At the centre of this site is a glutamate, an acidic residue in a target loop that both chains of the antibody can reach. The target is an H-NS-like DNA-binding protein C-terminal domain from Acinetobacter, and the binder is an antibody Fv, with a heavy chain (HC) and a light chain (LC).

Target sequence: MDYQIKKGGWYFNPKRETNKWNGVGPRPIWFKEILENGLNPDDFFVLETPEDKKIKDAFEAQIKQSFPRKS

Starting design, HC then LC: VH: QVQLVQSGGGVVQPRRSLRLSCAASGFTFSLYNMHWVRQAPGKGLEWVAVILFNNEFKYYADSVKGRFTVSRDNSKNTLYLQMNSLRAEDTSVYYCARDAHDASFFRPYNFEIETWGQGTLVTVSS VL: QPVLTQPPSASGSPGQRVTISCSGSSSNVNIGRVNWYQQLPGTAPKLLIYSNYVRDSGVPDRFSGSKSGTSASLAISGLQSEDEAVYYCAAGDSKRPGTDVFGGGTKLTVL

Structure prediction before any mutation:
């Protein structure tokens, strides 16, 4: 049975939430394990909205301000 | 050790205001999303508000929208809840709480609240 | 805003298995991750299960979570007297970005 990879969001590893995958490129080992264990990857998918992107950009800007790098 | 120490509760008359404070220690406060959750006496939990890593991104339950303002002072490691136009139904124990992970993982729809303050009672009574 | 629906109470005898349901919708339980919280009498809530299935640190393996469609469940096997508490499910709501929703809570009595 072929699972159709969702786009426009992120899959999260249920065993380690810091592992995420946007469906592009090689499938992570933990994603393959989800399928091999008969679990539904949709249960771990979160859609990324335009608001989420604004939040992400603002956080990256704050990190640059708080931890500046000099060349 | 991660700690959230709350203050600012008490008895207040309807239509008056009160500000709750939540002092954080043991983690880099400015990296974490913070929540307010309340519990009316003998009732269940009600999520009230979240503020992300800065004061730009704030979200509220419909029951408090327009009356309550969440804010944070990252230089003082302190979370605030300004409660205006208080009503009897706002009587609750108010908890501040920290998200389980830092804000680099954008999951505003899947909050994992791991660390809770001790709770602060607010009683709105005439 | 719709509340996640839990039975108001559940009960079991020591050693038994009980399940606590959490019914939601396509915008919260289905699309989001479900967390479970335990509230012992007179204390703040404590995270028990996150990401539908994952036990928080120090949570015994007799606690387990599951999710199917718009419904989630917490199962407690080998029931013990210290499991007597109120259990809440929680999930986000895609129709209300940045918000979270708790269920009404289930008071578990150990007989």
């Amino acid at each position: 049975m072929d699972y159709q990879i969702k786009k426009g969001g992120w899959y999260f590893n249920p065993k380690r939430e810091t592992n995420k995958w946007n469906g592009v490129g090689p499938r992570p080992i933990w994603f393959k394990e989800i399928l091999e264990n008969g679990l539904n990857p949709d249960d771990f998918f979160v859609l990324e909205t335009p608001e989420d992107k604004k939040i992400k950009d603002a956080f990256e800007a704050q990190i640059k301000q708080s931890f500046p790098r000099k060349s | 050790q991660v700690q959230l120490v709350q203050s600012g509760g008490g008895v207040v008359q309807p239509r008056r205001s009160l500000r709750l404070s939540c002092a954080a220690s043991g983690f880099t406060f400015s990296l974490y999303n913070m929540h307010w959750v309340r519990q009316a006496p003998g009732k269940g939990l009600e999520w009230v508000a979240v503020i992300l890593f800065n004061n730009e991104f704030k979200y509220y339950a419909d029951s408090v929208k327009g009356r309550f303002t969440v804010s944070r002072d990252n230089s003082k490691n302190t979370l605030y809840l300004q409660m205006n136009s208080l009503r009897a139904e706002d009587t609750s124990v108010y908890y501040c709480a920290r998200d389980a992970h830092d804000a680099s993982f954008f999951r505003p729809y899947n909050f994992e609240i791991e660390t809770w303050g001790q709770g602060t009672l607010v009683t709105v009574s005439s | 805003q719709p509340v996640l629906t839990q039975p108001p109470s559940a009960s079991g005898s020591p050693g038994q298995r009980v399940t606590i349901s959490c019914s939601g919708s396509s915008s919260n339980v289905n699309i989001g991750r479900v967390n479970w919280y335990q509230q012992l009498p007179g204390t703040a809530p404590k995270l028990l299960i996150y990401s539908n299935y994952v036990r928080d640190s120090g949570v015994p393996d007799r606690f387990s979570g599951s999710k199917s469609g718009t419904s989630a469940s917490l199962a407690i096997s080998g029931l013990q007297s210290e499991d007597e508490a109120v259990y809440y499910c929680a999930a986000g709501d895609s129709k209300r970005p940045g918000t979270d929703v708790f269920g009404g809570g289930t008071k578990l009595t150990v007989l």

Residues are numbered sequentially along each chain shown, not by an antibody numbering scheme. Every structure and outcome here is a model's prediction; none is an experimental result.

The glutamate is target E17. In the starting design, HC R107 forms a salt bridge with it, HC H101 and LC S51 hydrogen-bond to it, and LC Y50 lies against it. HC E112, itself acidic, sits uncomfortably close. To one side, a target helix offers a greasier surface around I55, A58 and F59, covered mostly by CDR-H2. To the other, CDR-L1 and CDR-L2 meet target F12, P14, D43 and F44. Each round below tries one edit, or several together, on the best design so far.

## Round 1: HC F106W, HC R107F, LC R33N

Status of HC F106W, HC R107F and LC R33N, made together: predicted affinity diminished versus the best design so far, which stays as it is. Before the edits, HC F106 in CDR-H3 rests on target K56, HC R107 pairs with target E17, and LC R33 in CDR-L1 lies on target F12. The model gives no reliable placement for the new side chains. Losing the positive charge opposite E17 probably hurts, but the three edits can't be separated.

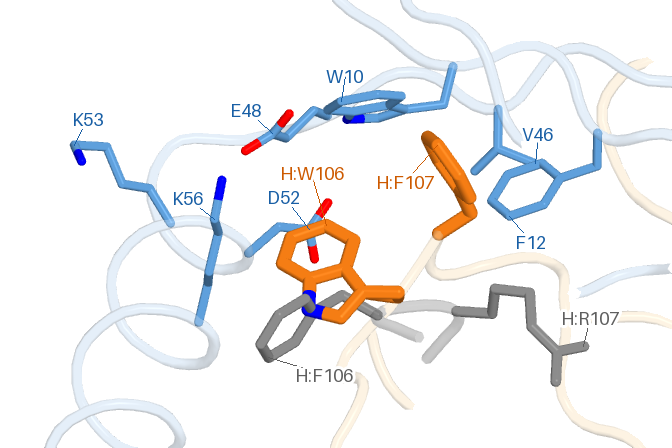
HC F106W and HC R107F laid onto the earlier design's pose, old side chains gray and new ones orange, with target W10, F12, V46, E48, D52, K53 and K56 in blue. Throughout, dashed lines are the polar contacts of just the one model drawn; only those that persist from model to model count as bonds in the text.

## Round 2: HC P108L

In the event of HC P108L, affinity for the target will probably stay about where it is, and the edit is not carried forward. HC P108, in CDR-H3, sits against target D52; the leucine turns to target I55 instead. Meanwhile LC V54 loses its contact with target P14, and LC K67 loses D43. A greasy partner for a greasy side chain is a plausible gain, perhaps offset by those losses.

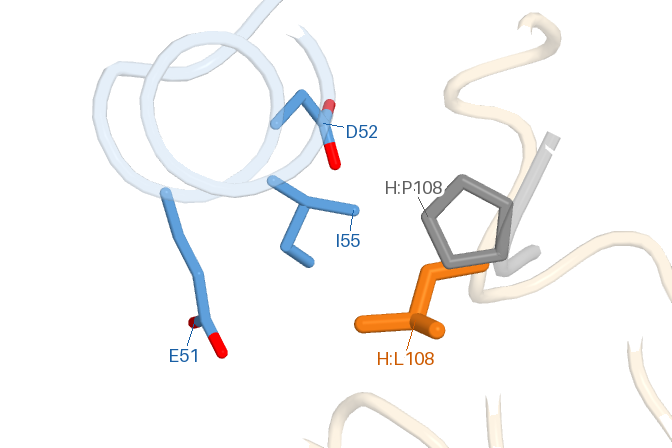
HC P108L, with target E51, D52 and I55.

## Round 3: HC F53Y

For the HC F53Y variant, we'd expect binding to be far weaker than that of the best design so far, which remains unchanged. HC F53, in CDR-H2, lies along the target helix against I55, A58, F59 and Q62. The tyrosine has no dependable modelled position. It differs from phenylalanine only by a hydroxyl, so the likely problem is a polar group added to a largely greasy contact.

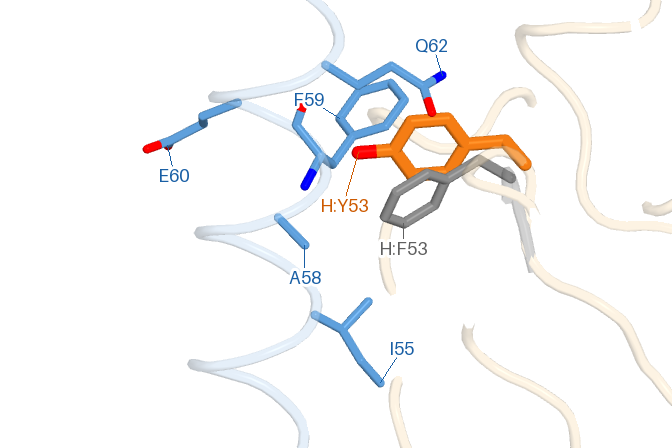
HC F53Y laid onto the earlier design's pose, with target I55, A58, F59, E60 and Q62.

## Round 4: LC N28Y, LC G32K, LC Y53F

Let's talk about LC N28Y, LC G32K and LC Y53F, made together. They are predicted to help binding to the target by a large margin, and all three carry forward. LC N28, in CDR-L1, has no steady contact before or after. At LC 32, in the same loop, glycine touches nothing, while lysine reaches target D43. In CDR-L2, LC Y53 hydrogen-bonds to D43 and lies on target F44; phenylalanine gives up that bond but covers P14, K15, L39 and F44. LC V54 also gains K15, while LC K67 loses D43. Opposite charge at D43 and a broader greasy contact may both contribute, but nothing here shows which edit matters most.

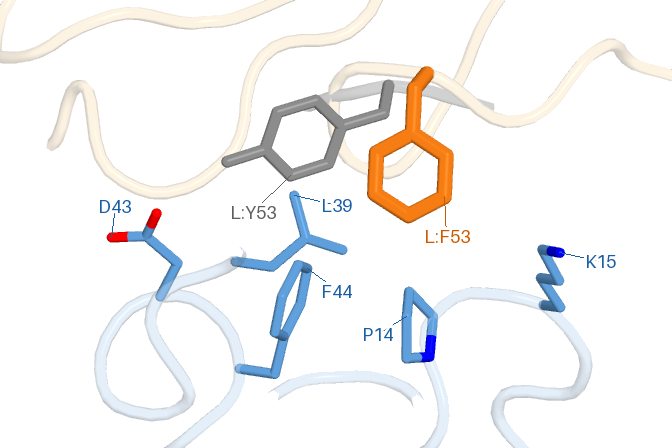
LC Y53F, with target P14, K15, L39, D43 and F44.

## Round 5: HC F53T

Status of HC F53T: predicted affinity greatly diminished versus the best design so far, which stands. The phenylalanine still lies against target A58, F59 and Q62 on the helix. The threonine cannot be placed with confidence. It is smaller, partly polar and has no aromatic ring, so it probably cannot replace the surface that phenylalanine covers.

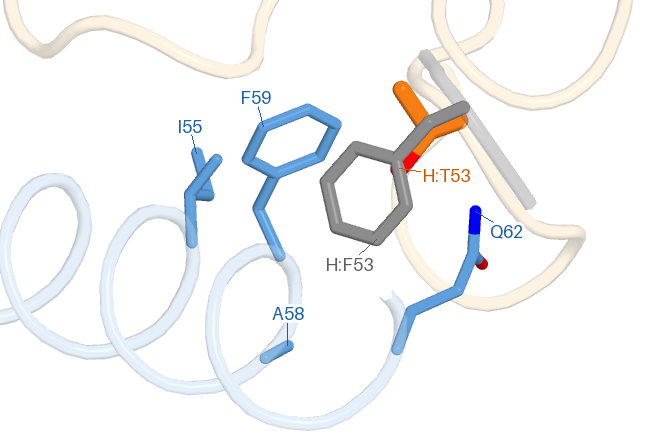
HC F53T laid onto the earlier design's pose, with target I55, A58, F59 and Q62.

## Round 6: LC F53G

In the event of LC F53G, affinity for the target will probably decrease, so LC F53 stays. The phenylalanine in CDR-L2 covers target P14, K15, L39 and F44. Glycine has no side chain to do so and makes no steady contact, and LC K32 also loses its contact with target D43. The simplest inference is that the missing aromatic bulk is costly.

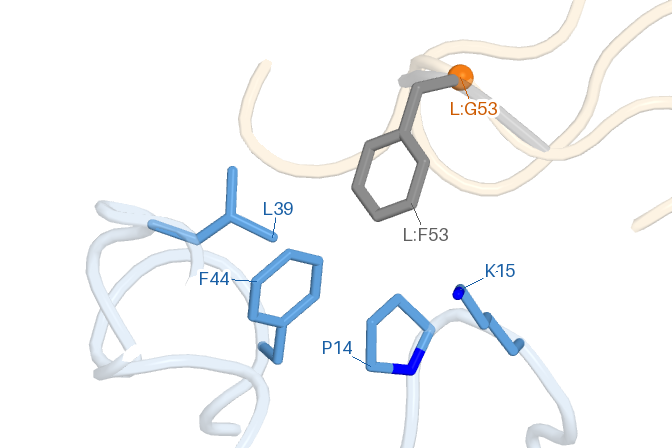
LC F53G, with target P14, K15, L39 and F44.

## Round 7: HC F57E

For the HC F57E variant, we'd expect binding to be far weaker than that of the best design so far, which is kept. HC F57, in CDR-H2, rests on target K54, I55 and A58. The glutamate has no trustworthy modelled position. A charged group is a poor substitute for an aromatic ring beside I55 and A58, and the nearby positive charge of K54 evidently doesn't make up for it in the prediction.

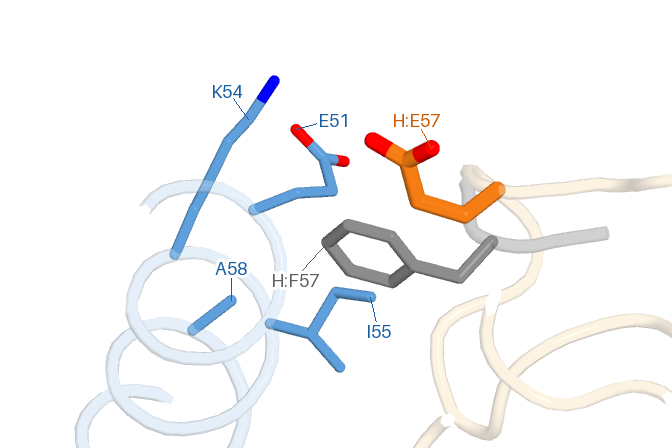
HC F57E, with target E51, K54, I55 and A58.

## Round 8: LC S51A

Let's talk about LC S51A. It is predicted to hurt binding to the target, and the serine stays. LC S51, in CDR-L2, touches target P14 and hydrogen-bonds to E17. Alanine cannot make that bond and has only marginal contact with either residue. LC R33 gains a salt bridge with E17, but LC F53 loses L39 and LC V54 loses P14. The missing polar group is the likely cost, one the new salt bridge does not appear to repay.

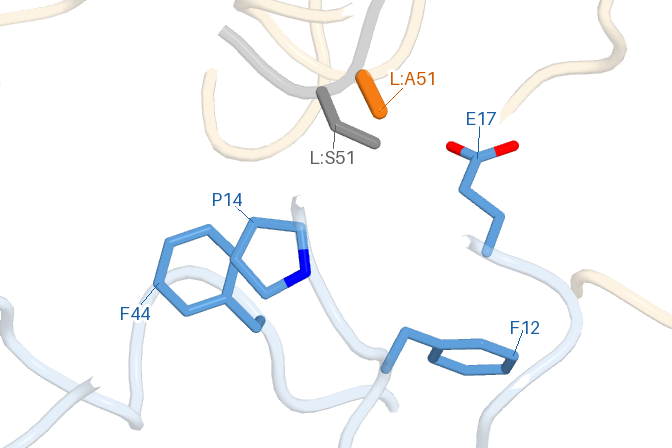
LC S51A, with target F12, P14, E17 and F44.

## Round 9: HC Y109D

Status of HC Y109D: predicted affinity improved over the best design so far, and the aspartate carries forward. HC Y109, in CDR-H3, has only glancing contact with target T49 and D52, so little is given up. The aspartate itself has no more than a faint contact with target F45. Elsewhere in the loop, HC F106 gains contact with target I55. That may help, but the contacts don't fully explain the gain.

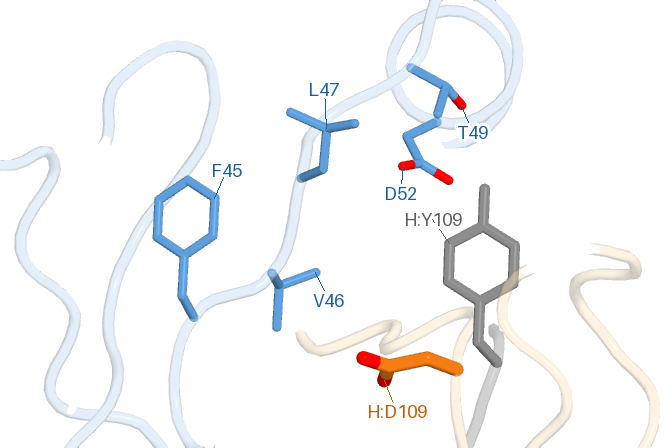
HC Y109D, with target F45, V46, L47, T49 and D52.

## Round 10: LC S51N

In the event of LC S51N, affinity for the target will probably increase, and the asparagine carries forward. The serine's steady contact is a hydrogen bond to target E17. Asparagine keeps a bond to E17, adds one to the backbone of P14, and lies against F12 and P14. Its longer polar side chain probably lets it serve both parts of the loop.

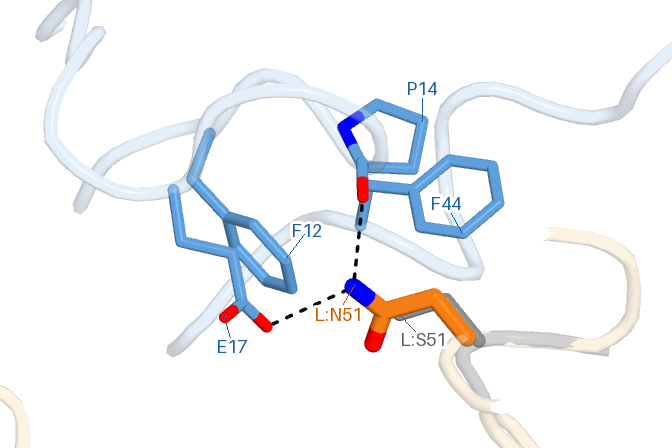
LC S51N, with target F12, P14, E17 and F44.

## Round 11: HC H101N

For the HC H101N variant, we'd expect binding to be about on par with that of the best design so far, and the histidine stays. HC H101, in CDR-H3, both hydrogen-bonds to target E17 and lies against it. Asparagine keeps the bond but loses the broader contact, and LC Y50 also moves off E17. Keeping the polar link may be what holds the prediction level.

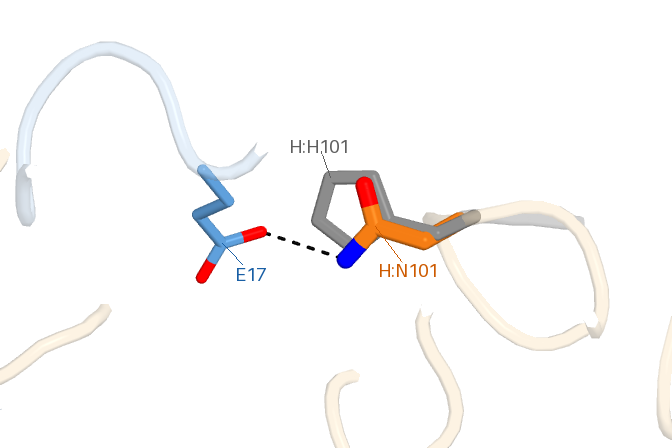
HC H101N, with target E17.

## Round 12: HC Y59W, HC H101D, HC F105I

Let's talk about HC Y59W, HC H101D and HC F105I, made together. They are predicted to hurt binding to the target badly, and none is kept. Beforehand, HC Y59 in CDR-H2 hydrogen-bonds to target E51, HC H101 bonds to E17, and HC F105 in CDR-H3 lies on E17 and K20. None of the replacements has a reliable modelled position. An aspartate facing E17 would set like charges against each other, a plausible cause, but the edits can't be told apart.

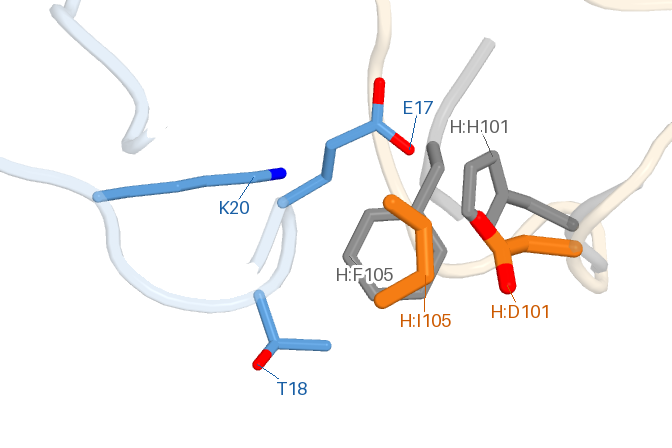
HC F105I and HC H101D laid onto the earlier design's pose, with target E17, T18 and K20.

## Round 13: HC F105L

Status of HC F105L: predicted affinity roughly retained from the best design so far, which stays as it is. The phenylalanine lies on target E17 and K20; the leucine sits on E17 and T18, while LC Y50 loses E17. One bulky greasy side chain seems able to stand in for another here.

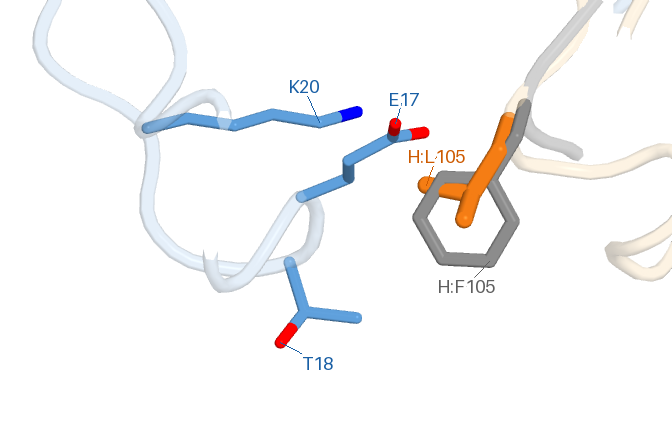
HC F105L, with target E17, T18 and K20.

## Round 14: HC F105Y

In the event of HC F105Y, affinity for the target will probably stay put, more or less, and the phenylalanine is retained. Tyrosine keeps contact with target K20 and exchanges E17 for T18, while HC F106 loses I55. The aromatic ring is preserved, and the added hydroxyl seems to be tolerated at this position.

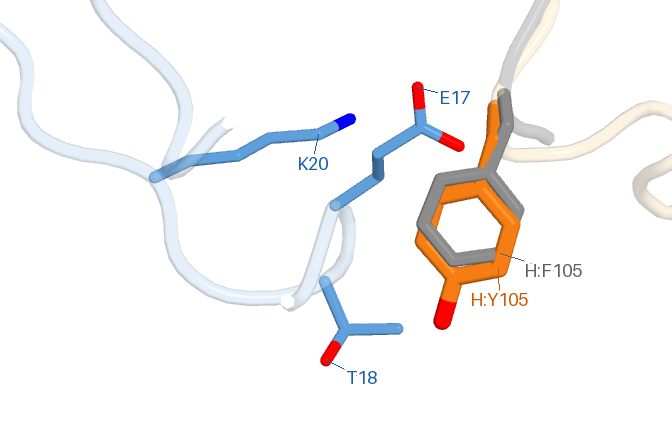
HC F105Y, with target E17, T18 and K20.

## Round 15: HC R107P

For the HC R107P variant, we'd expect binding to be far weaker than that of the best design so far, so the arginine stays. HC R107, in CDR-H3, lies against target W10, F12 and V46 and forms a salt bridge with E17. The proline has no confident modelled position. It carries no charge and is much shorter, so it probably can't replace either role.

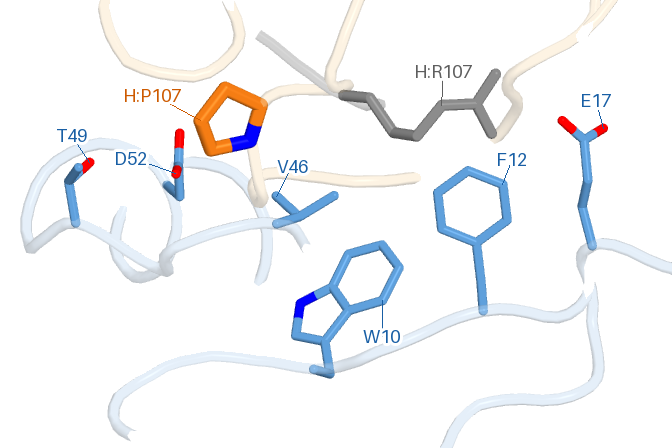
HC R107P laid onto the earlier design's pose, with target W10, F12, E17, V46, T49 and D52.

## Round 16: HC E56D, HC R107E, LC R33H

Let's talk about HC E56D, HC R107E and LC R33H, made together. They are predicted to hurt binding to the target severely, and none carries forward. HC E56, in CDR-H2, only grazes target K54. HC R107 holds E17 as before, and LC R33 lies on F12 and F44 while hydrogen-bonding to the backbone of D43. The replacements can't be placed reliably. Reversing the charge opposite E17 is a likely source of harm, though the other edits may share in it.

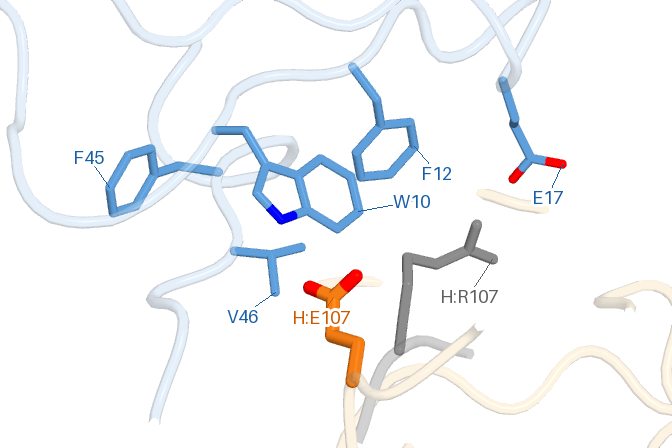
HC R107E laid onto the earlier design's pose, with target W10, F12, E17, F45 and V46.

## Round 17: HC F106Y

Status of HC F106Y: predicted affinity about the same as that of the best design so far, which is kept. Both the phenylalanine and the tyrosine, in CDR-H3, lie against target I55. The two share an aromatic ring, which is probably enough to preserve this contact.

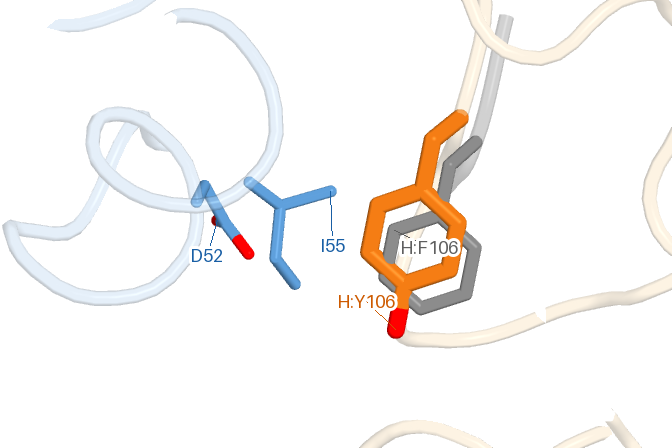
HC F106Y, with target D52 and I55.

## Round 18: LC N51I

In the event of LC N51I, affinity for the target will probably decrease sharply, so the asparagine stays. LC N51 hydrogen-bonds to target E17 and to the backbone of P14, and lies against F12 and P14. Isoleucine can make neither bond and rests on E17 and F44 instead. In CDR-H3, HC F106 leaves I55 for W10, V46 and E48, HC F105 loses K20, and HC R107 loses F12. A purely greasy side chain probably can't meet the polar needs of this spot.

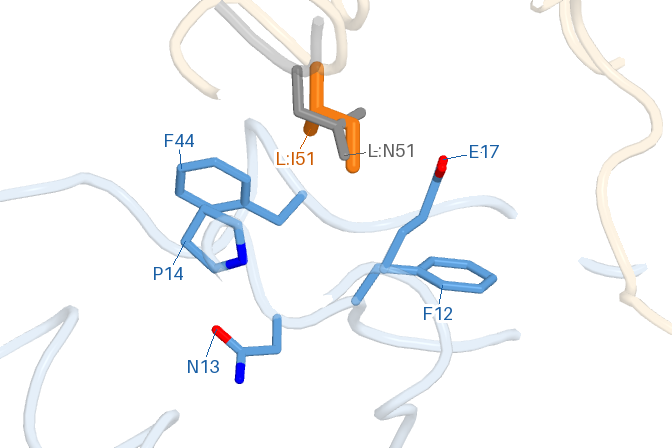
LC N51I, with target F12, N13, P14, E17 and F44.

## The best design overall

The best design overall is the one from round 10. It carries HC Y109D, LC N28Y, LC G32K, LC S51N and LC Y53F, and its predicted binding is far stronger than the starting design's.

Final design, HC then LC: VH: QVQLVQSGGGVVQPRRSLRLSCAASGFTFSLYNMHWVRQAPGKGLEWVAVILFNNEFKYYADSVKGRFTVSRDNSKNTLYLQMNSLRAEDTSVYYCARDAHDASFFRPDNFEIETWGQGTLVTVSS VL: QPVLTQPPSASGSPGQRVTISCSGSSSYVNIKRVNWYQQLPGTAPKLLIYNNFVRDSGVPDRFSGSKSGTSASLAISGLQSEDEAVYYCAAGDSKRPGTDVFGGGTKLTVL

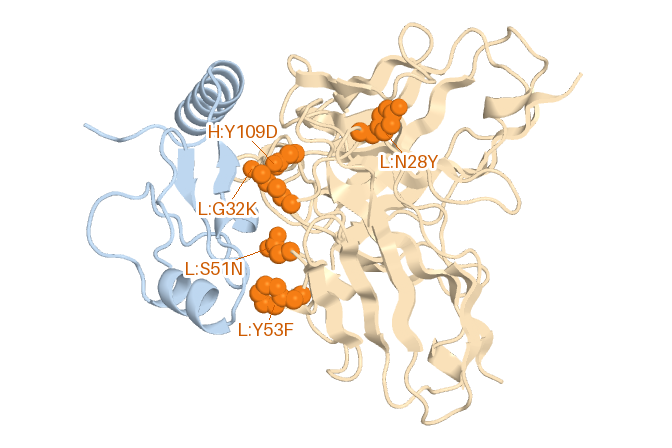
The whole final complex, target pale blue and binder pale orange, with the side chains that differ from the start shown as orange spheres.

## What this target wants from a binder

The predictions favor a binder that treats the target's surface as distinct zones. On the helix around I55, A58 and F59, they favor phenylalanine at HC 53 and HC 57. At HC 53 neither tyrosine nor threonine is an adequate substitute, and at HC 57 glutamate is best avoided.

Around target E17, they favor positive charge and hydrogen-bonding side chains. HC R107 is the key partner: proline alone is predicted to be very costly, and phenylalanine and glutamate appear only in combinations that do worse. HC 101 accepts histidine or asparagine; aspartate looks risky, though it was tried only alongside other edits. HC E112 still sits near E17 with the same charge, and no round tests a replacement.

At LC 51, the predictions favor asparagine over serine, and disfavor alanine and isoleucine, which cannot make its side-chain hydrogen bonds. At LC 53, phenylalanine suits the patch formed by P14, K15 and L39, and glycine leaves it bare. Near target D43, lysine at LC 32 looks well matched by charge, but its own contribution was never isolated, nor was that of tyrosine at LC 28.

CDR-H3 is more forgiving elsewhere. HC 105 tolerates phenylalanine, leucine or tyrosine, HC 106 tolerates phenylalanine or tyrosine, and HC 108 tolerates proline or leucine. Aspartate is favored over tyrosine at HC 109, for reasons the contacts leave partly open.